Designing a minibinder for Streptomyces coelicolor ribosomal protein uL18

A tyrosine in a loop, with an arginine-rich patch nearby, was the most distinctive residue of this site on the large ribosomal subunit protein uL18 from Streptomyces coelicolor. All structures and binding effects described here were computed, not measured.

Target sequence: MAYGQKILKGDAYKRAAIKRRHIRIRKNLSGTAERPRLVVTRSNRHIVAQVIDDIKGHTLASASTLDTSIRGGEADKSAQAKQVGALVAERAKAAGVEAVVFDRGGNQYAGRIAALADAAREAGLKF

Starting binder sequence: SILEIVKKYYKKYSDKNNNIEDDLDDLEDKLEEGEESEEILEKIKIGKKRKNILDPIVSRLSSFYYSLKDWYERQ

The 75-residue binder met the target with two helices. On the first, Glu21, Asp25, Asp29 and Glu32 faced the target's Arg42, Arg45, Lys77 and Arg112, while Tyr10 hydrogen bonded to target Asp118. On the second, Asp55, Val58, Ser62 and Tyr66 lay along the target loop containing Tyr109 and Ala110. Each trial mutated the running best, which at first was this starting binder.

In trial 1, aspartate 25 to glutamate likely disfavored complex formation, and strongly. From the first helix, Asp25 had formed salt bridges with target Arg42 and Arg112 and rested against Lys77. The variant could not be placed reliably on the target. Glutamate keeps the charge but adds a methylene, so the trouble may have been reach or extra flexibility.

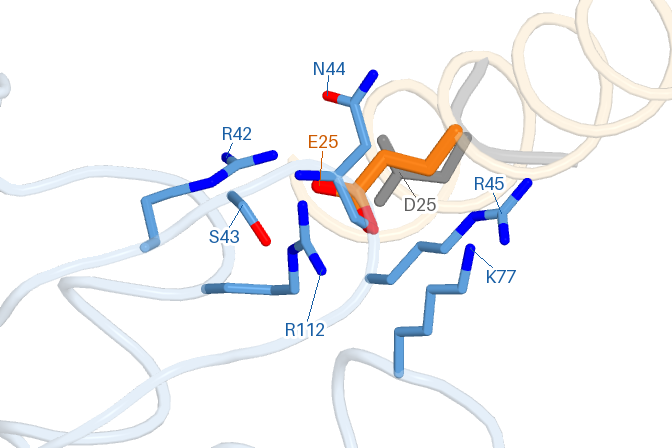
Aspartate 25 to glutamate, overlaid on the earlier pose, with the old side chain gray, the new one orange and target residues including Arg42, Lys77 and Arg112 blue. Throughout, dashed lines are the polar contacts of just the one model drawn; the description keeps to bonds found in a majority of the models.

Under serine 59 to threonine, in trial 2, predicted affinity went up. Ser59, on the second helix, had only grazed target Gln108 and Tyr109. Threonine packed against Tyr109 and hydrogen bonded to its backbone, and elsewhere binder Asp22 gained contact with target Lys77. The added methyl group probably supplied packing surface while helping to orient the hydroxyl. This mutation was carried forward.

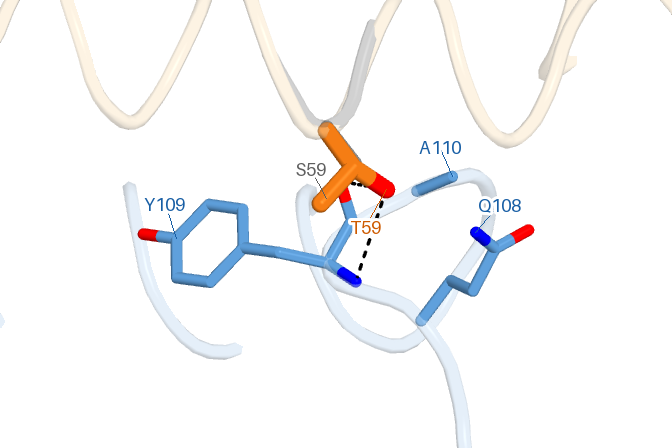
Serine 59 to threonine beside target Gln108, Tyr109 and Ala110.

What tyrosine 66 to glutamate did in trial 3, basically, was reduce predicted binding sharply. The second-helix tyrosine had lain against target Tyr109 and Arg121 and hydrogen bonded to Asp118. Glutamate kept only Arg121, now with a salt bridge. That new charge pair apparently could not pay for losing the ring and bringing a negative charge near target Asp118.

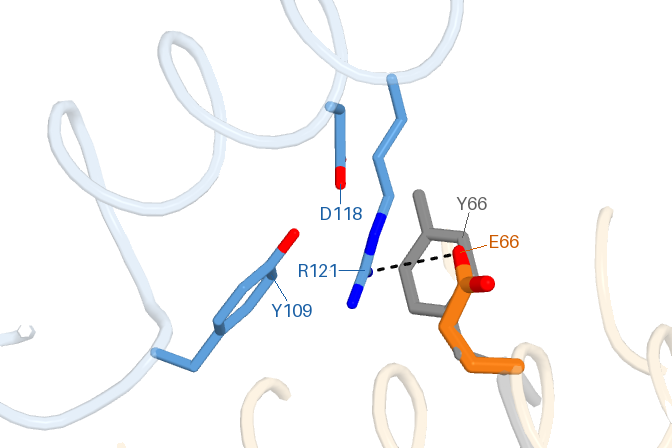
Tyrosine 66 to glutamate with target Tyr109, Asp118 and Arg121.

Against the running best, serine 62 to phenylalanine in trial 4 likely lost on binding by a wide margin. The small second-helix serine had sat against target Tyr109, and no dependable bound arrangement emerged with phenylalanine. Pairing aromatic rings can be favorable, but there was probably too little room here.

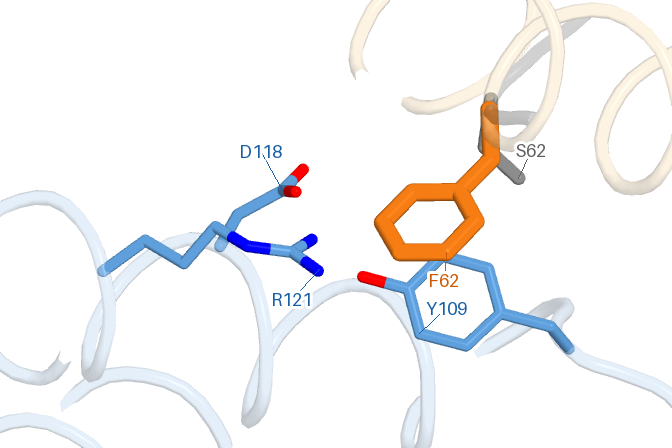
Serine 62 to phenylalanine near target Tyr109, Asp118 and Arg121.

In trial 5, the asparagine 18 to leucine variant had a firmer modelled hold on the target than the running best. Asn18, on the first helix, had touched target Ser78 and Gly111. Leucine kept these neighbors and also reached Arg112 and Ala115, although binder Asp22 lost its contact with target Lys77 and its hydrogen bond to the Ser78 backbone. A nonpolar side chain plausibly suited the alanine methyl and the hydrocarbon stem of the arginine. Leu18 joined Thr59 in the running best.

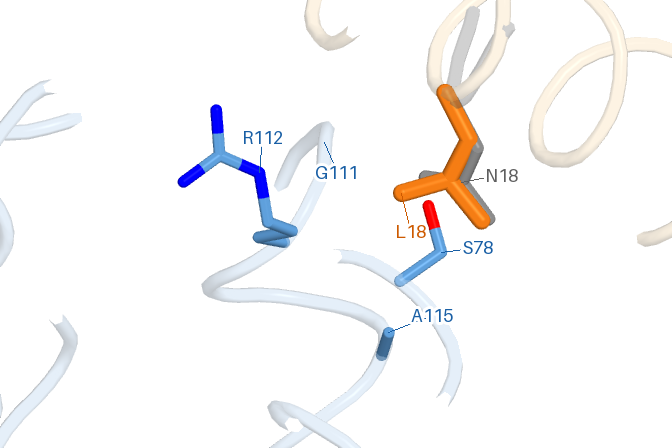
Asparagine 18 to leucine among target Ser78, Gly111, Arg112 and Ala115.

For trial 6, the calculations indicated that tyrosine 10 to phenylalanine strongly disfavored complex formation. Removing the hydroxyl eliminated the hydrogen bond to target Asp118 and left the ring scarcely in contact with it. Binder Lys11 also lost its salt bridge to Asp118, and binder Tyr66 came off target Tyr109. The hydroxyl therefore seemed to help organize this whole end of the interface.

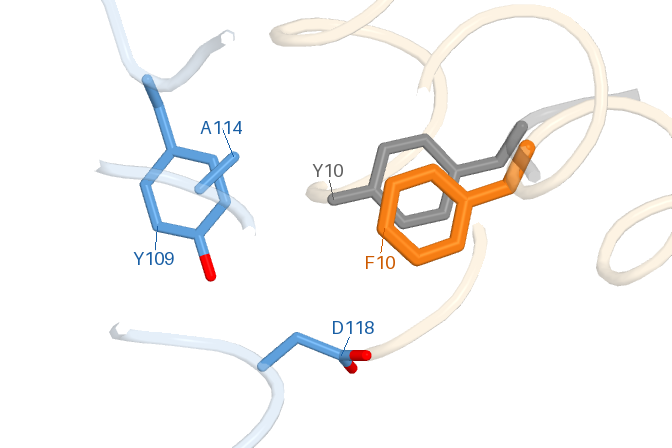
Tyrosine 10 to phenylalanine with target Tyr109, Ala114 and Asp118.

Trial 7 combined tyrosine 10 to phenylalanine with aspartate 22 to glutamine, which likely made complex formation much less favorable. Asp22, on the first helix, had hydrogen bonded to target Ser78 and paired with Arg112, despite sitting near the negative Asp76. The variant had no trustworthy placement. Glutamine might have eased that repulsion at the price of the salt bridge, but its effect could not be separated from that of Phe10, which was already damaging alone.

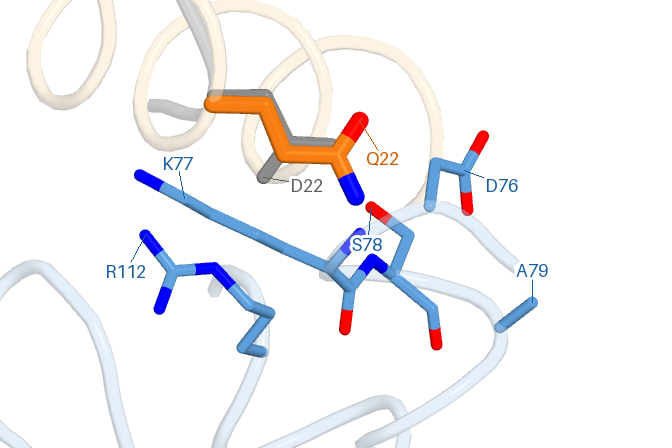
Aspartate 22 to glutamine, overlaid on the earlier pose, near target Asp76, Lys77, Ser78 and Arg112.

With glutamate 28 to lysine and serine 62 to alanine, in trial 8, computed affinity rose. On the first helix, Lys28 leaned against target Asn44 where glutamate had hydrogen bonded, and binder Glu32 picked up a hydrogen bond to Asn44. Ala62 sat against target Tyr109 as serine had. Alanine favors helices, and lysine may have relieved charge crowding on an acidic stretch of the binder, but neither could be credited individually. Both were kept.

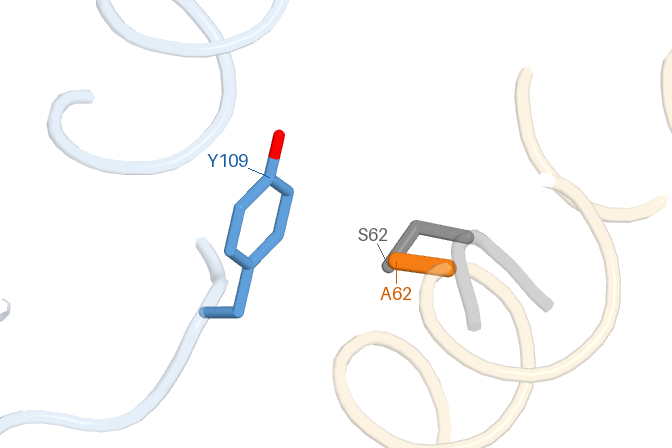
Serine 62 to alanine beside target Tyr109.

In trial 9, glutamate 32 to glutamine cut predicted binding severely. Glu32 had hydrogen bonded to target Asn44, and the variant found no convincing position on the target. Glutamine can also make hydrogen bonds, so that contact alone did not explain the result. Losing a negative charge near the basic patch may have mattered.

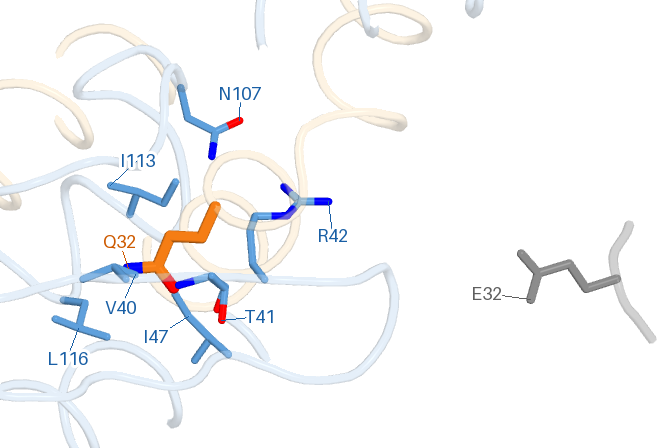
Glutamate 32 to glutamine, overlaid on the earlier pose, with target residues including Thr41, Arg42 and Ile47.

Threonine 59 to isoleucine, in trial 10, likely lost heavily to the running best on binding. By then Thr59 hydrogen bonded to target Gln108 and the Tyr109 backbone, besides nestling against Tyr109. With isoleucine, the bound geometry was uncertain. Both side chains are beta-branched, but isoleucine is larger and lacks the hydroxyl, suggesting that this loop preferred a compact polar partner.

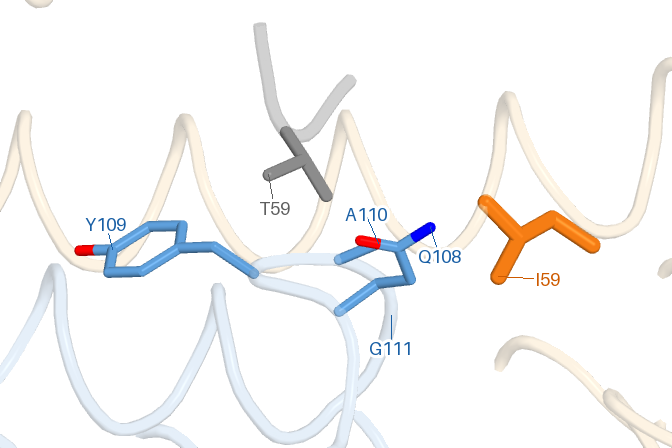
Threonine 59 to isoleucine, overlaid on the earlier pose, along target Gln108, Tyr109, Ala110 and Gly111.

Trial 11 changed glutamate 21 to lysine and lysine 28 to isoleucine, and the predicted hold on the target was far looser. Glu21 had formed salt bridges with target Arg42 and Arg112 and hydrogen bonded to the Arg112 backbone, while Lys28 had touched target Asn44. No reliable complex resulted. Pointing a positive charge at arginines was the obvious suspect, though neither mutation was tested alone.

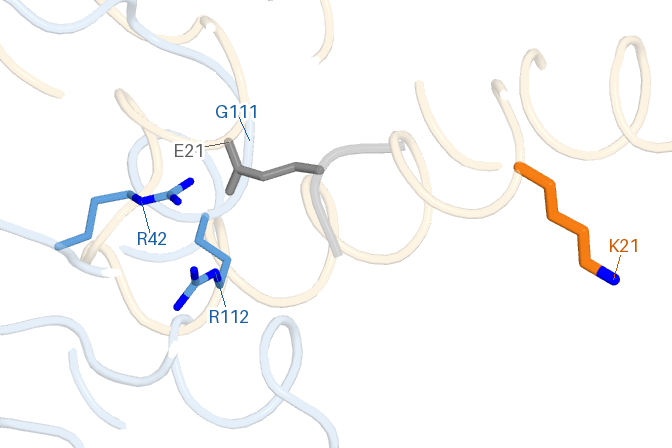
Glutamate 21 to lysine, overlaid on the earlier pose, facing target Arg42, Gly111 and Arg112.

According to the calculations for trial 12, leucine 18 to phenylalanine greatly disfavored complex formation. Leucine had fitted among target Ser78, Gly111, Arg112 and Ala115, whereas the variant could not be positioned with confidence. Since both residues are nonpolar, the bulk and rigidity of the ring were the more plausible problem.

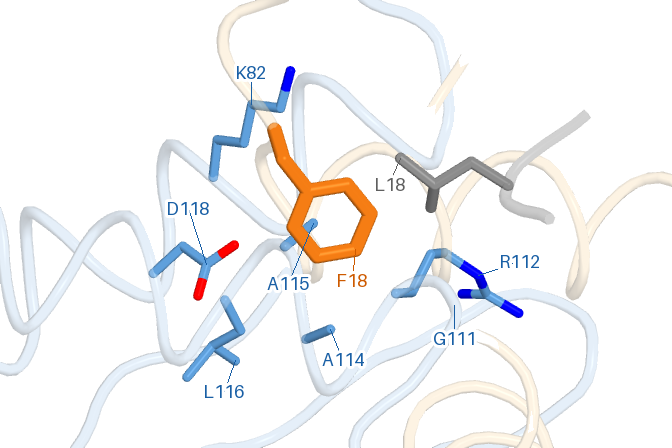
Leucine 18 to phenylalanine, overlaid on the earlier pose, with target residues including Gly111, Arg112 and Ala115.

In trial 13, aspartate 29 to isoleucine likely worked strongly against complex formation. Asp29, on the first helix, had made salt bridges with target Arg45 and Lys77. The variant gave no clear binding geometry. Isoleucine has no charge to offer those basic residues, which presumably lost a useful partner.

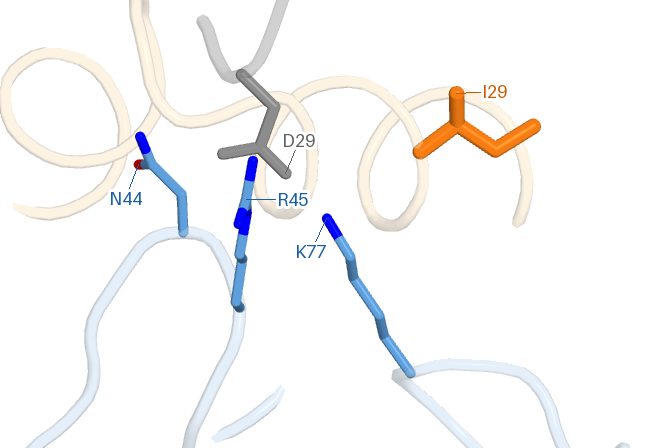
Aspartate 29 to isoleucine, overlaid on the earlier pose, near target Asn44, Arg45 and Lys77.

Under lysine 51 to arginine plus proline 56 to isoleucine, in trial 14, expected affinity fell steeply. Both sit on the second helix, where Lys51 had been near the like-charged target Arg42 and Pro56 had merely brushed target Gln108. The variant's placement was unresolved, and such marginal contacts did not explain so large a loss. Replacing proline might have altered the binder's local shape, but either mutation could have been responsible.

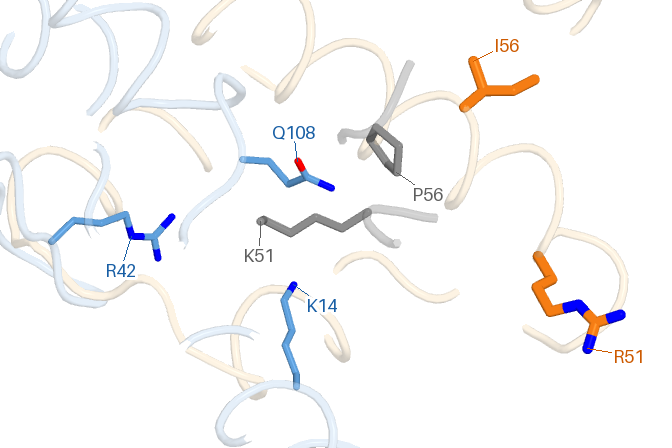
Lysine 51 to arginine and proline 56 to isoleucine, overlaid on the earlier pose, with target Lys14, Arg42 and Gln108.

Trial 15 repeated aspartate 25 to glutamate on the updated running best, and its effect was to reduce predicted binding. Glutamate kept the salt bridges to target Arg42 and Arg112 and added another to Lys77, but gave up aspartate's contact with Asn44. Meanwhile, binder Asp26 lost its salt bridge to target Lys77, binder Glu21 its packing against target Arg42, and binder Lys28 its contact with Asn44. The longer side chain seemed to gain at its neighbors' expense, though the penalty was milder than in trial 1.

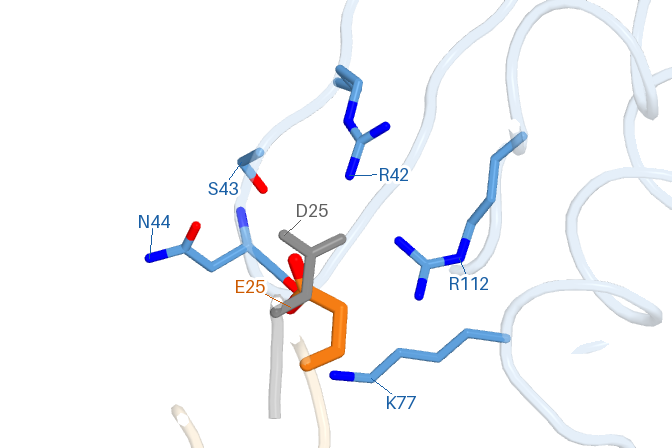
Aspartate 25 to glutamate among target Arg42, Ser43, Asn44, Lys77 and Arg112.

In trial 16, aspartate 25 to glutamate together with proline 56 to arginine likely fell far behind the running best on binding. Glu25 again paired with target Arg42, Lys77 and Arg112, while Arg56 found no lasting partner. The binder shifted on the target, and its Asn17 and Asp22 lost hydrogen bonds to the target's Gly111 backbone and Ser78, respectively. Comparison with trial 15 suggested that Arg56 added to the damage, perhaps through the loss of proline's backbone constraint.

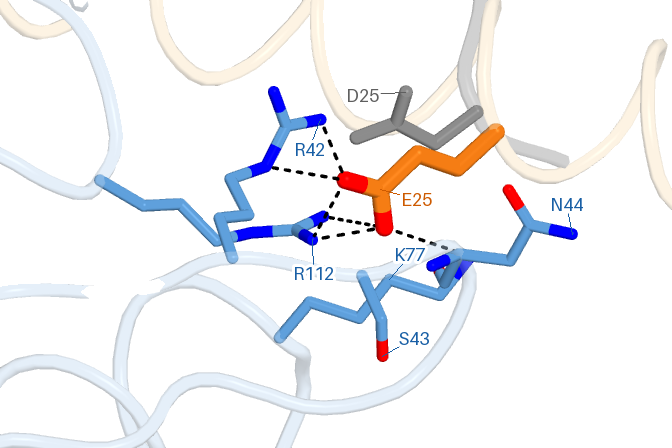
Aspartate 25 to glutamate in the double mutant, with target Arg42, Asn44, Lys77 and Arg112.

Judged against the running best, the alanine 62 to histidine variant of trial 17 had a much looser computed hold. Histidine still touched target Tyr109 and added hydrogen bonds to it and to Arg121, but binder Tyr66 no longer lay against Tyr109. Taken with the earlier phenylalanine result, this suggested that a ring at position 62 crowded the interface, even when it made attractive contacts of its own.

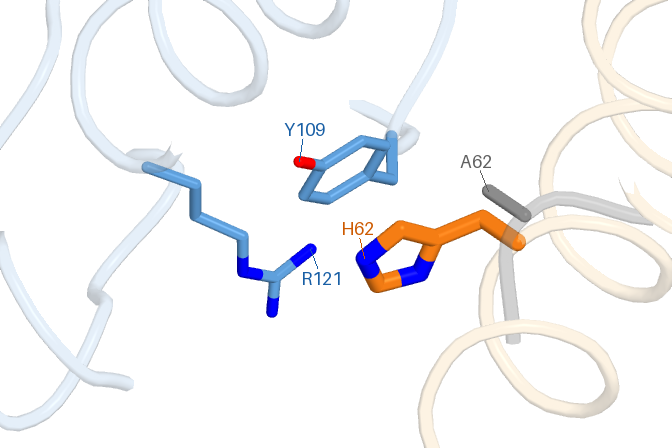
Alanine 62 to histidine beside target Tyr109 and Arg121.

In trial 18, the calculations indicated that leucine 18 to asparagine was roughly neutral toward complex formation. Asparagine kept target Ser78 and Gly111 but let go of Arg112 and Ala115. Binder Asp22 lost its salt bridge to target Arg112 while regaining contact with Lys77 and the Ser78 backbone, which may have compensated. Leucine's advantage in trial 5 thus appeared to depend on the surrounding sequence. The running best kept Leu18.

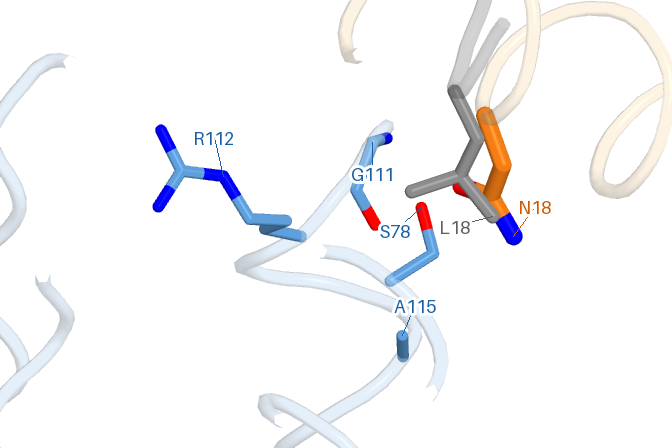
Leucine 18 to asparagine among target Ser78, Gly111, Arg112 and Ala115.

The best design overall came from trial 8 and carried asparagine 18 to leucine, glutamate 28 to lysine, serine 59 to threonine and serine 62 to alanine. It was predicted to bind far better than the starting design, and its interface was modelled with confidence.

Final binder sequence: SILEIVKKYYKKYSDKNLNIEDDLDDLKDKLEEGEESEEILEKIKIGKKRKNILDPIVTRLASFYYSLKDWYERQ

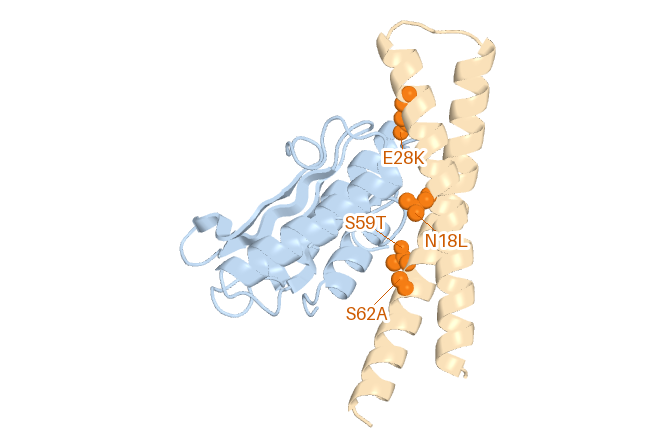
The whole final complex, with the target pale blue, the binder pale orange and the side chains that differ from the start as orange spheres.

Taken together, the predictions favored an acidic first helix facing the target's Arg42, Arg45, Lys77 and Arg112. Binder Glu21, Asp25 and Asp29 lay at the center of that network, supported by Asp22, Asp26 and Glu33, with Glu32 hydrogen bonding to target Asn44. Length mattered as well as charge, since aspartate beat glutamate at position 25 in both backgrounds. At the other end, the predictions favored tyrosines at binder positions 10 and 66, both hydrogen bonding to target Asp118.

Around target Tyr109, the preferred binder residues were compact, with threonine at 59 offering both a hydroxyl and a methyl, and a small residue such as alanine at 62. Position 18 accepted leucine or asparagine. The changes to avoid, by these predictions, were rings at 18 or 62, isoleucine at 59, loss of either interface tyrosine's hydrogen bond, and removal of the negative charge at 29 or 32. Reversing the charge at 21 and replacing Pro56 also looked unfavorable, although both were tried only alongside other mutations.